# Side-chain swaps in a minibinder against a ribosomal protein acetyltransferase

The target is [ribosomal protein bS18]-alanine N-acetyltransferase from an unclassified member of the Acidobacteriota.

Target sequence: MSLEDIPGVVEIENLSFPTPWSESSFRYELQENPYASLFVARTRELTTVIAFACLWIVDQEVKINNIAVHPVYRARGVGTRFLRFLIDHAASQGCREVTLEVRPSNQAALSLYRKAGFVPIGRRKQYYTDTHEDAIVMWLRVEPRAAP

Starting binder sequence: RVSFSHRLSISAEELLRRLHKYLRRNAPRPVGQLGLHIRVRQDGRSAILTVEGPPENLAEARALIEEFVRRVRAQQ

Backbone model:
Amino acid sequence: MSLEDIPGVVEIENLSFPTPWSESSFRYELQENPYASLFVARTRELTTVIAFACLWIVDQEVKINNIAVHPVYRARGVGTRFLRFLIDHAASQGCREVTLEVRPSNQAALSLYRKAGFVPIGRRKQYYTDTHEDAIVMWLRVEPRAAP
Amino acid sequence: RVSFSHRLSISAEELLRRLHKYLRRNAPRPVGQLGLHIRVRQDGRSAILTVEGPPENLAEARALIEEFVRRVRAQQ
Repeated sequence: MSLEDIPGVVEIENLSFPTPWSESSFRYELQENPYASLFVARTRELTTVIAFACLWIVDQEVKINNIAVHPVYRARGVGTRFLRFLIDHAASQGCREVTLEVRPSNQAALSLYRKAGFVPIGRRKQYYTDTHEDAIVMWLRVEPRAAP
Repeated sequence: RVSFSHRLSISAEELLRRLHKYLRRNAPRPVGQLGLHIRVRQDGRSAILTVEGPPENLAEARALIEEFVRRVRAQQ
């Protein structure tokens, strides 16, 4: 991901979430946070950003802080392929686990994560203040590759 | 946007690593919604932690970060 992707990422974020991250938050993570890894998926023909993710990688543990697919491209396997890419990236970096939070009302994301092997390990009360929802904390074990 | 800072007797690299581990487990809301920009610079044997963010989130951010600072100082 580069600075040129930020407008497309912000568009997806605003279309996807009730309380979207600001452009300055994406810019900060991209340019100033050494523990952040930001990814985009694009269509080859259109060079259009169709998905993004923001990860923190610390001590061989991955936290997916944000992930979304552009609404126009949902239900086409983009989410499945992108999530697999992120998990494979985590393994390639020597990581042992991936965690995330997800809204209980987001059934599509819950289904996607369960199919990828994520399991619920806890809840955070009222984590999503915009919709008054707890977060489901989900966890995936990853087998490290290529790392010492 | 407003900022606050703390000085800690720790390397900048170690401080930032420990802060990210702390935030991952302890942030009361998604970190991107808090809008915090975290900067650390080395100053001799100490690090200066500066946190910048929207004024409306500052009290929550300060409480979160001051607890972290308290934990770091308690381990020295």

All structures and changes in binding described here are computed predictions, not measurements.

1. The starting binder serves as the first parent sequence, and the swap is Arg17 to Glu. This arginine, in the binder's first helix, packs against the target's Tyr35 and Asp59 and forms a salt bridge with the latter. With this swap, affinity for the target will probably decrease sharply. Glu17 still touches Tyr35 but puts a negative charge beside Asp59, so attraction likely gives way to repulsion. The swap is dropped.

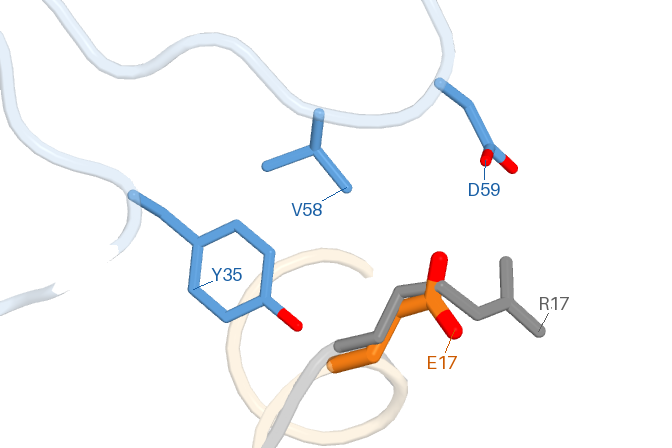
Binder Arg17 to Glu near the target's Tyr35, Val58 and Asp59, with the old side chain gray, the new one orange and target residues blue. Dashes in these pictures mark polar contacts in a single prediction; the text goes by what most predictions agree on, which may be fewer bonds.

2. This variant combines Arg24 to Asp, Pro30 to Val, Gln33 to Tyr and Ile38 to Met. The old residues contact, respectively, the target's Val58, Glu61, Lys63 and Arg124; Tyr127 and Tyr128; Thr19; and Tyr28. This form of the binder is predicted to grip the target far less tightly. Its placement is too uncertain to read contacts from. Asp24 might repel Glu61, but any of the swaps could contribute, and none is kept.

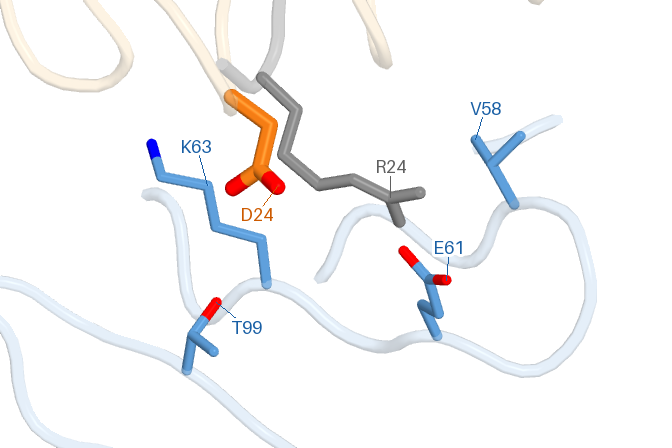
Binder Arg24 to Asp near the target's Val58, Glu61, Lys63 and Thr99.

3. The swap is Leu36 to Ile, at a loop position that only grazes the target's Tyr28. With isoleucine, the binder's predicted affinity rises. Ile36 makes equally little contact, but neighboring His37 gains a hydrogen bond to the target's Ser25. The branched side chain may help indirectly by adjusting the local backbone. This variant becomes the parent sequence.

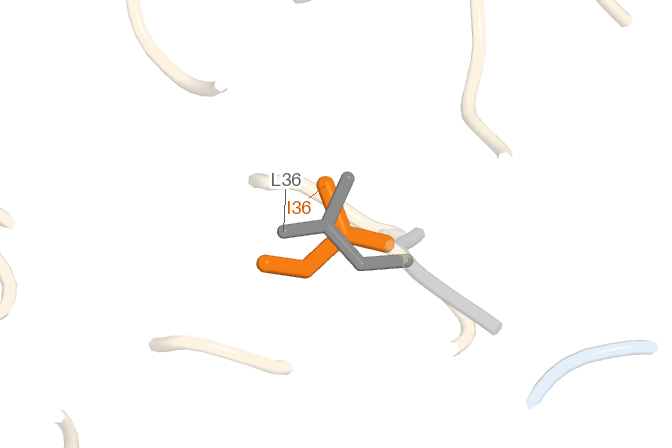
Binder Leu36 to Ile, with no target residue close enough to draw.

4. Next is His37 to Ser. The histidine, on the binder's second strand, rests against the target's Ser24 and Tyr28 and hydrogen-bonds to Ser25. In the event of this swap, affinity will probably fall steeply. Ser37 retains only the Tyr28 contact, and new hydrogen bonds from the nearby binder loop do not compensate. Serine is likely too small to cover this patch, and His37 stays.

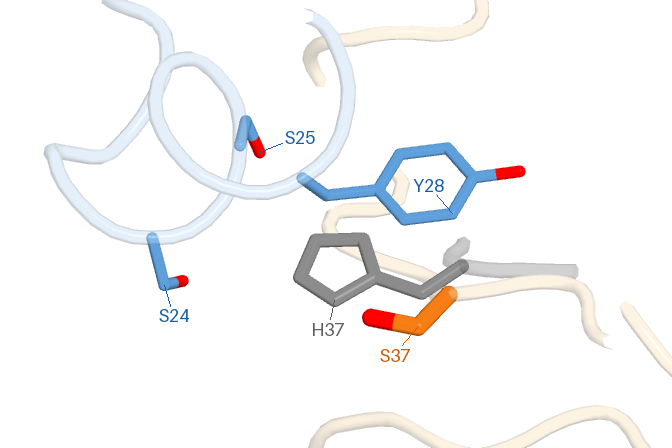
Binder His37 to Ser near the target's Ser24, Ser25 and Tyr28.

5. Two loop residues change, Ala27 to Gly and Pro30 to Gly. The alanine skims the target's Arg124 and Tyr127, while the proline packs against Tyr127 and Tyr128. The double-glycine form is expected to hold the target much less tightly. Gly27 gains a backbone hydrogen bond to Arg124, but Gly30 hardly reaches Tyr127. Lost packing and a floppier loop are both plausible causes, and the pair is discarded.

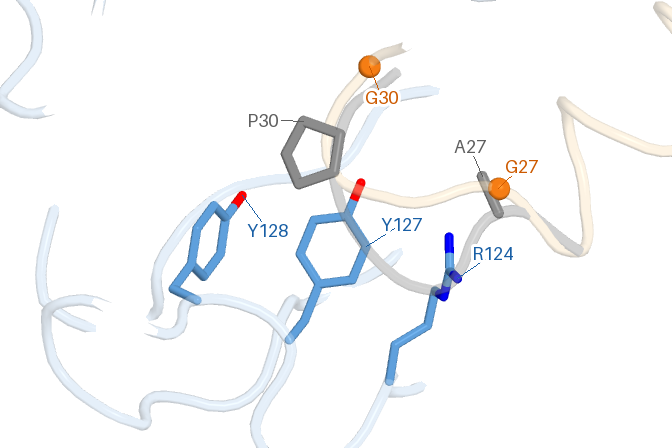
Binder Pro30 to Gly and Ala27 to Gly near the target's Arg124, Tyr127 and Tyr128.

6. The first helix takes Leu19 to Ile and Arg24 to Met. Leu19 has no stable target contact. Arg24 hydrogen-bonds to the backbone of the target's Val58 and Glu61, forms a salt bridge with Glu61 and leans on Lys63. With both swaps, modelled affinity rises. Met24 packs against Trp56, Val58, Glu61 and Lys63, while the binder's Lys21 and Arg25 take over the pairing with Glu61. This may add hydrophobic contact without sacrificing charge attraction, although Ile19, still without a target contact, could also contribute. Both swaps enter the parent sequence.

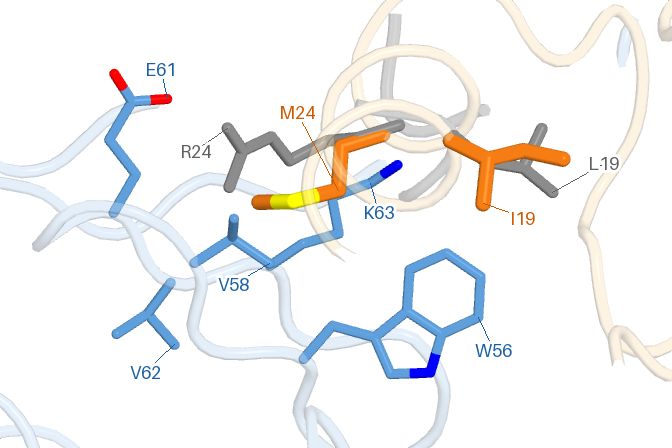
Binder Arg24 to Met and Leu19 to Ile, shown with the target's Trp56, Val58, Glu61, Val62 and Lys63.

7. The swap is Gly32 to Asn, where the binder's loop brushes the target's Trp21. With this change, affinity will probably decrease. Asn32 packs against Trp21, so the added contact does not explain the result. The loop may need a backbone shape that glycine adopts more easily, and Gly32 is retained.

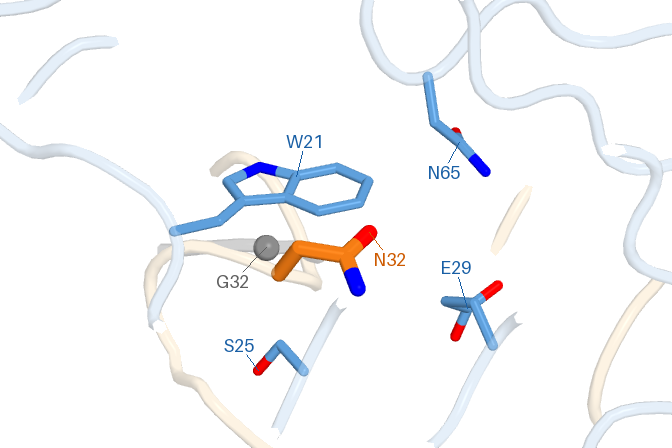
Binder Gly32 to Asn near the target's Trp21, Ser25, Glu29 and Asn65.

8. This variant carries Leu34 to Met, Ile36 back to Leu, Ile38 to Met and Gly53 to Val. Positions 34 and 53 have no lasting target contact, Ile36 grazes the target's Tyr28, and Ile38 hydrogen-bonds to it through its own backbone. This form is predicted to grip the target more tightly. Contacts at all four positions are unchanged and do not account for the gain, though the binder's Met24 adds a backbone hydrogen bond to the target's Arg124. Better packing within the binder is one possibility. All four join the parent sequence.

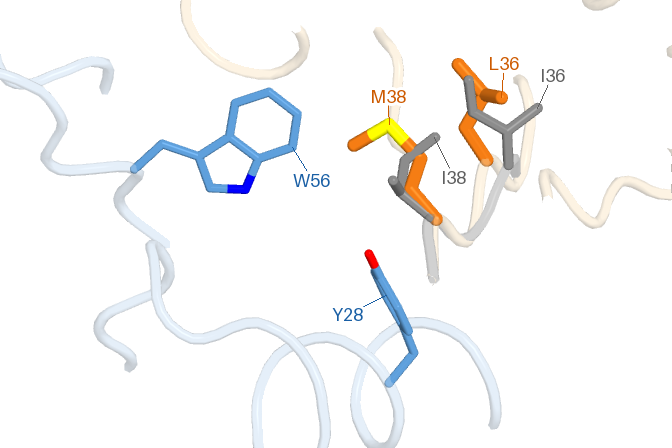
Binder Ile38 to Met and Ile36 to Leu near the target's Tyr28 and Trp56.

9. Here the swap is Arg17 to Lys, replacing the residue that packs on the target's Tyr35 and pairs with Asp59. With lysine, predicted affinity stays about where it was. Lys17 preserves these contacts and also touches Val58. Alongside the glutamate variant, this suggests that positive charge matters more than arginine's particular shape. The parent sequence keeps Arg17.

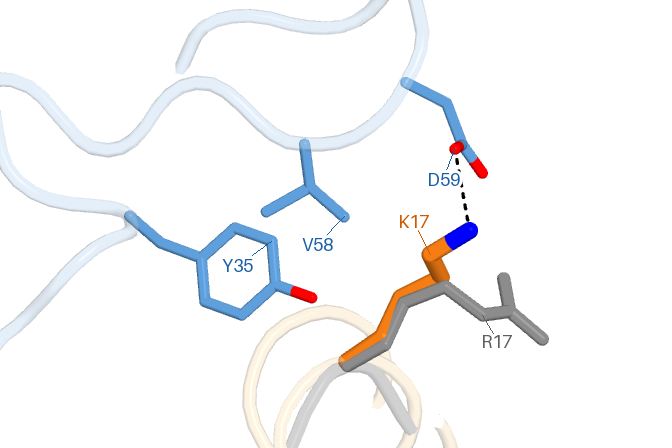
Binder Arg17 to Lys near the target's Tyr35, Val58 and Asp59.

10. The swaps are Arg1 to Lys, Leu16 to Lys, Gly35 to Leu and His37 to Asp. Arg1 and Gly35 skim the target's Ser24 and Ser25, respectively; Leu16 packs on Pro34 and Tyr35; and His37 covers Ser24, Ser25 and Tyr28. With all four, affinity will probably drop steeply. Lys16 just reaches Tyr35, the other three lose steady contact, and the binder's Arg39 loses its salt bridge with the target's Glu32. Charges in place of two packing residues are a likely cause, and the variant is set aside.

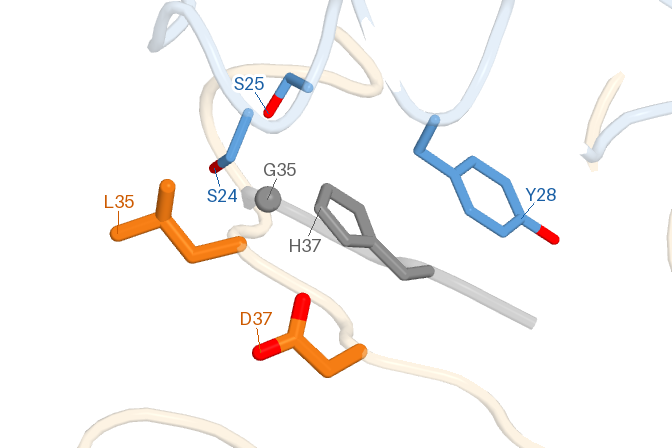
Binder His37 to Asp and Gly35 to Leu near the target's Ser24, Ser25 and Tyr28.

11. This variant pairs Met24 to Trp with Met38 to Tyr. Met24 packs against the target's Trp56, Val58, Glu61 and Lys63, and the backbone of Met38 bonds to Tyr28. The doubly aromatic form is computed to grip less tightly. Trp24 trades Trp56 for Val62, Tyr38 now touches Trp56, and the binder's Arg25 loses its salt bridge with Glu61. Rigid rings may fit less well than flexible chains here, and both methionines stay.

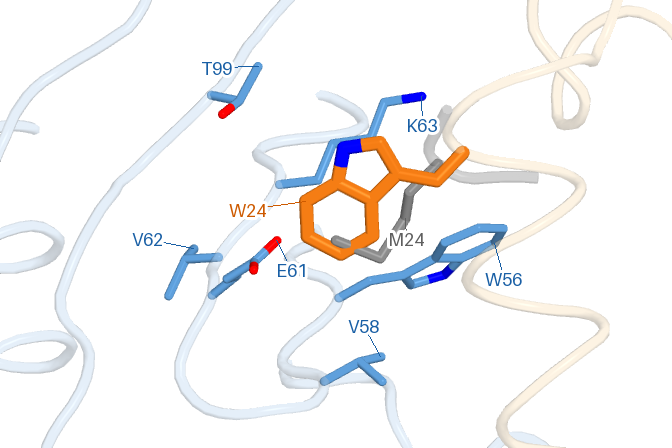
Binder Met24 to Trp near the target's Trp56, Val58, Glu61, Val62, Lys63 and Thr99.

12. The swaps are Arg17 to Val, Pro28 to Val, His37 to Trp and Arg39 to Glu. The arginines pair with the target's Asp59 and Glu32, respectively, Pro28 brushes Gln126 and Tyr127, and His37 covers Ser24, Ser25 and Tyr28. With these changes, predicted affinity falls a long way. Both salt bridges vanish, and Trp37 loses Ser25. The missing charge pairs are plausible causes, though no swap is isolated, and none is kept.

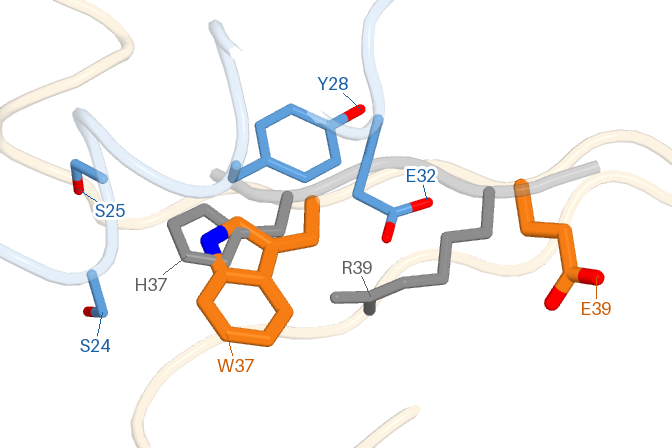
Binder His37 to Trp and Arg39 to Glu near the target's Ser24, Ser25, Tyr28 and Glu32.

13. The swap is His20 to Ser, in the first helix. The histidine hydrogen-bonds to the target's Asn33 and packs against Asn33, Tyr35 and Trp56. In the event of this change, affinity will probably decrease. Ser20 touches only Trp56, apparently lacking the reach to supply both the polar contact and the packing. His20 remains.

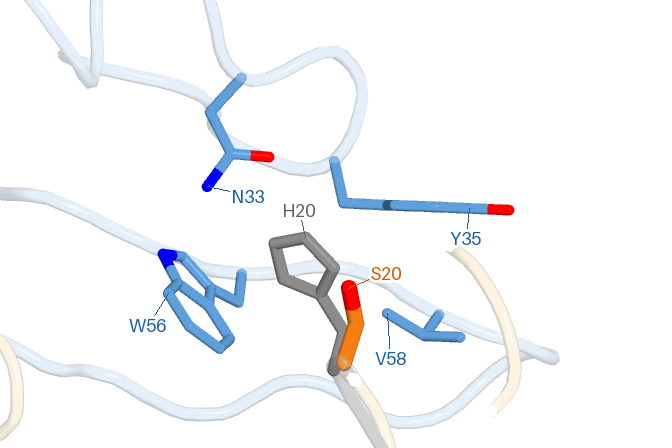
Binder His20 to Ser near the target's Asn33, Tyr35, Trp56 and Val58.

14. This variant has His20 to Ile, Arg25 to Tyr, Pro30 to Ser and Gly32 to Trp. The old residues contact, respectively, the target's Asn33, Tyr35 and Trp56; Glu61 and Arg124; Tyr127 and Tyr128; and, lightly, Trp21 and Ser25. This form is predicted to grip far less tightly. Ile20 loses Asn33, Tyr25 offers Glu61 a hydrogen bond instead of a salt bridge, and Ser30 loses contact. Trp32's new packing on Trp21, Trp56 and Asn65 seems not to offset these losses, so the variant is dropped.

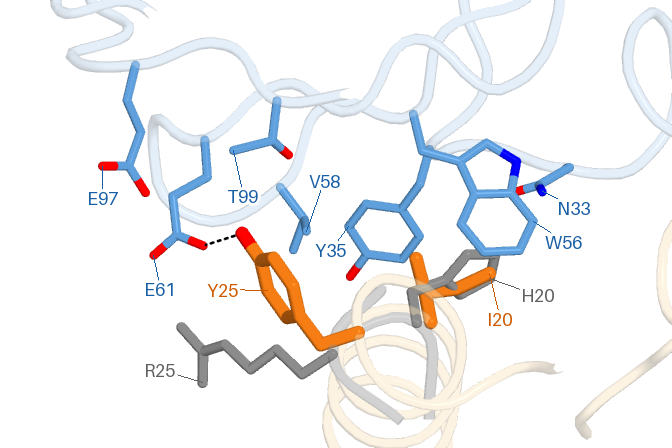
Binder His20 to Ile and Arg25 to Tyr near the target's Asn33, Tyr35, Trp56, Val58, Glu61, Glu97 and Thr99.

15. The swaps are Leu16 to Phe, Lys21 to Arg, Arg29 to Gln and Pro30 to Arg. Leu16 rests on the target's Pro34 and Tyr35, Lys21 pairs with Asp59 and Glu61, Arg29 skims Tyr127 and Thr129, and Pro30 packs on Tyr127 and Tyr128. With all four, modelled affinity falls. Phe16 and Arg21 preserve the old contacts, and Gln29 gains hydrogen bonds to Glu101, Tyr127 and Tyr128, but Arg30 makes only glancing contact. Losing the proline is the likeliest cause, though untested alone. The parent sequence stands.

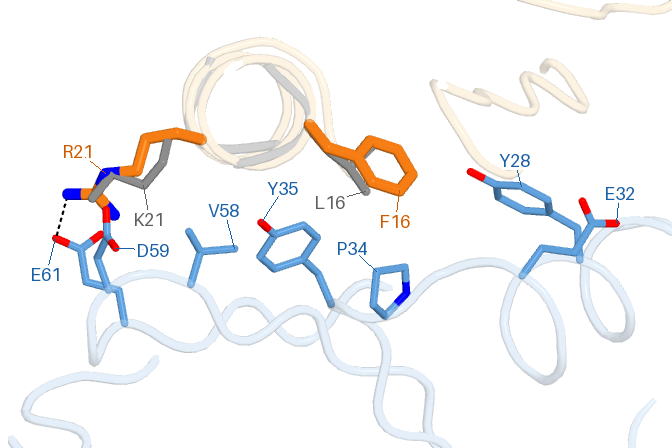
Binder Lys21 to Arg and Leu16 to Phe near the target's Tyr28, Glu32, Pro34, Tyr35, Val58, Asp59 and Glu61.

16. This variant combines Pro28 to Val, Arg29 to Ala, Gln33 to Met and Met38 to Phe. The first two graze the target around Tyr127, Gln33 touches Thr19 and hydrogen-bonds to Asp130, and Met38's backbone bonds to Tyr28. With these swaps, affinity will probably decrease. Met33 packs on Thr19, Thr129 and Asp130 without the hydrogen bond, and Phe38 adds contact with Trp56. The lost bond, a looser loop or the bulky ring could be responsible. None is carried forward.

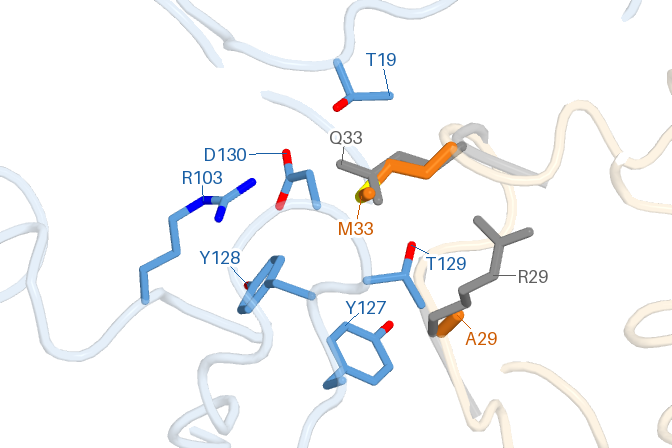
Binder Gln33 to Met and Arg29 to Ala near the target's Thr19, Arg103, Tyr127, Tyr128, Thr129 and Asp130.

17. The swaps are Gln33 to Asn and His37 to Phe. Gln33 contacts the target's Thr19 and Asp130, while His37 covers Ser24, Ser25 and Tyr28 and hydrogen-bonds to Ser25. This form is expected to grip about as tightly as the parent sequence, which is retained. Asn33 bonds to Thr19's backbone instead of Asp130, Phe37 preserves the packing, and the binder's Gly32 picks up a backbone bond to Ser25. A modest ring at position 37 may therefore matter more than its hydrogen bond.

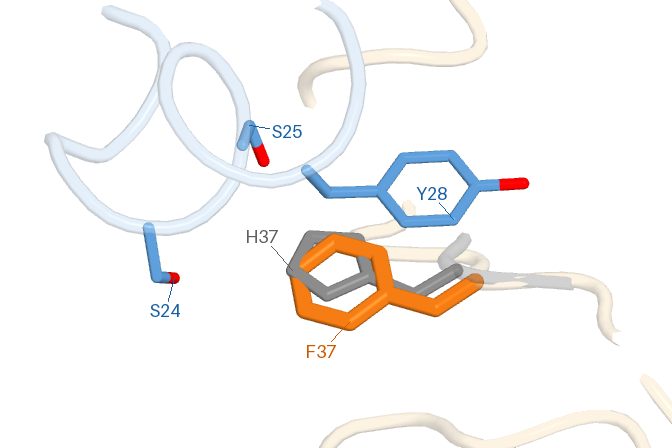
Binder His37 to Phe near the target's Ser24, Ser25 and Tyr28.

18. The swap is Arg1 to Ile, at the binder's N-terminus, which only brushes the target's Ser24. With isoleucine, predicted affinity falls sharply. Ile1 has no stable contact, and the binder's Gln33 loses its bond to the target's Asp130. That bond was dispensable in the previous variant, so the contacts do not explain so large a drop. Arg1 stays.

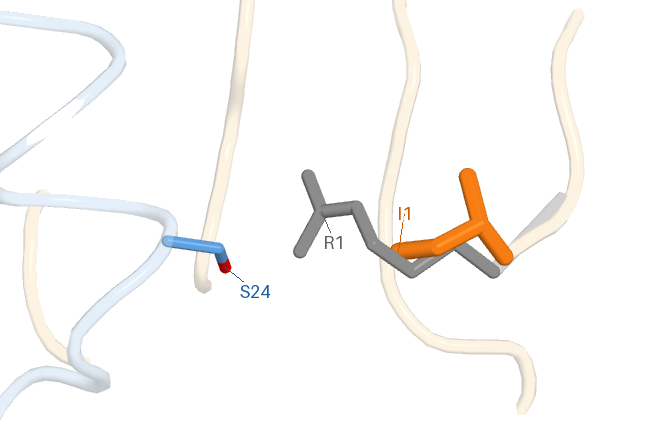
Binder Arg1 to Ile near the target's Ser24.

The best design is variant 8, which has a confidently modelled interface and is predicted to bind far better than the starting binder. Its net changes are Leu19 to Ile, Arg24 to Met, Leu34 to Met, Ile38 to Met and Gly53 to Val.

Final binder sequence: RVSFSHRLSISAEELLRRIHKYLMRNAPRPVGQMGLHMRVRQDGRSAILTVEVPPENLAEARALIEEFVRRVRAQQ

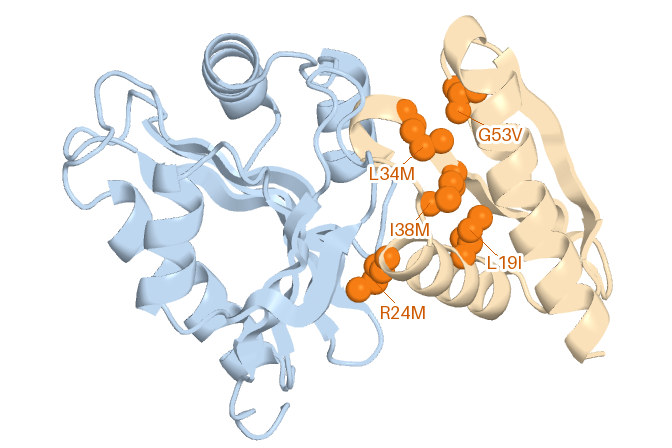
The whole final complex, with the target pale blue, the binder pale orange and side chains that differ from the start as orange spheres.

For this target, the predictions favor a first helix with positive side chains at binder positions 17, 21 and 25, facing the target's Asp59 and Glu61. Either arginine or lysine serves at 17. Alongside these charges, the binder's Leu16 packs on the target's Pro34 and Tyr35, His20 bonds to Asn33 while touching Tyr35 and Trp56, and Leu23, Val31 and a flexible Met24 gather around Trp56.

Beyond the helix, they favor the binder's Pro30 against the target's Tyr127 and Tyr128, glycine at 32, and a polar amide at 33 near the target's Thr19. The second strand does best with a histidine- or phenylalanine-sized ring at 37 over the target's Ser24, Ser25 and Tyr28, with Met38's backbone bonded to Tyr28 and Arg39 paired with Glu32. Arg1 is worth keeping despite its slight contact.

The predictions argue against negative charge facing the target's acidic residues and against shrinking binder positions 20 or 37 to serine. Less certainly, since these swaps came only in combinations, they also disfavor replacing Pro30 or placing aromatic rings at 24 and 38.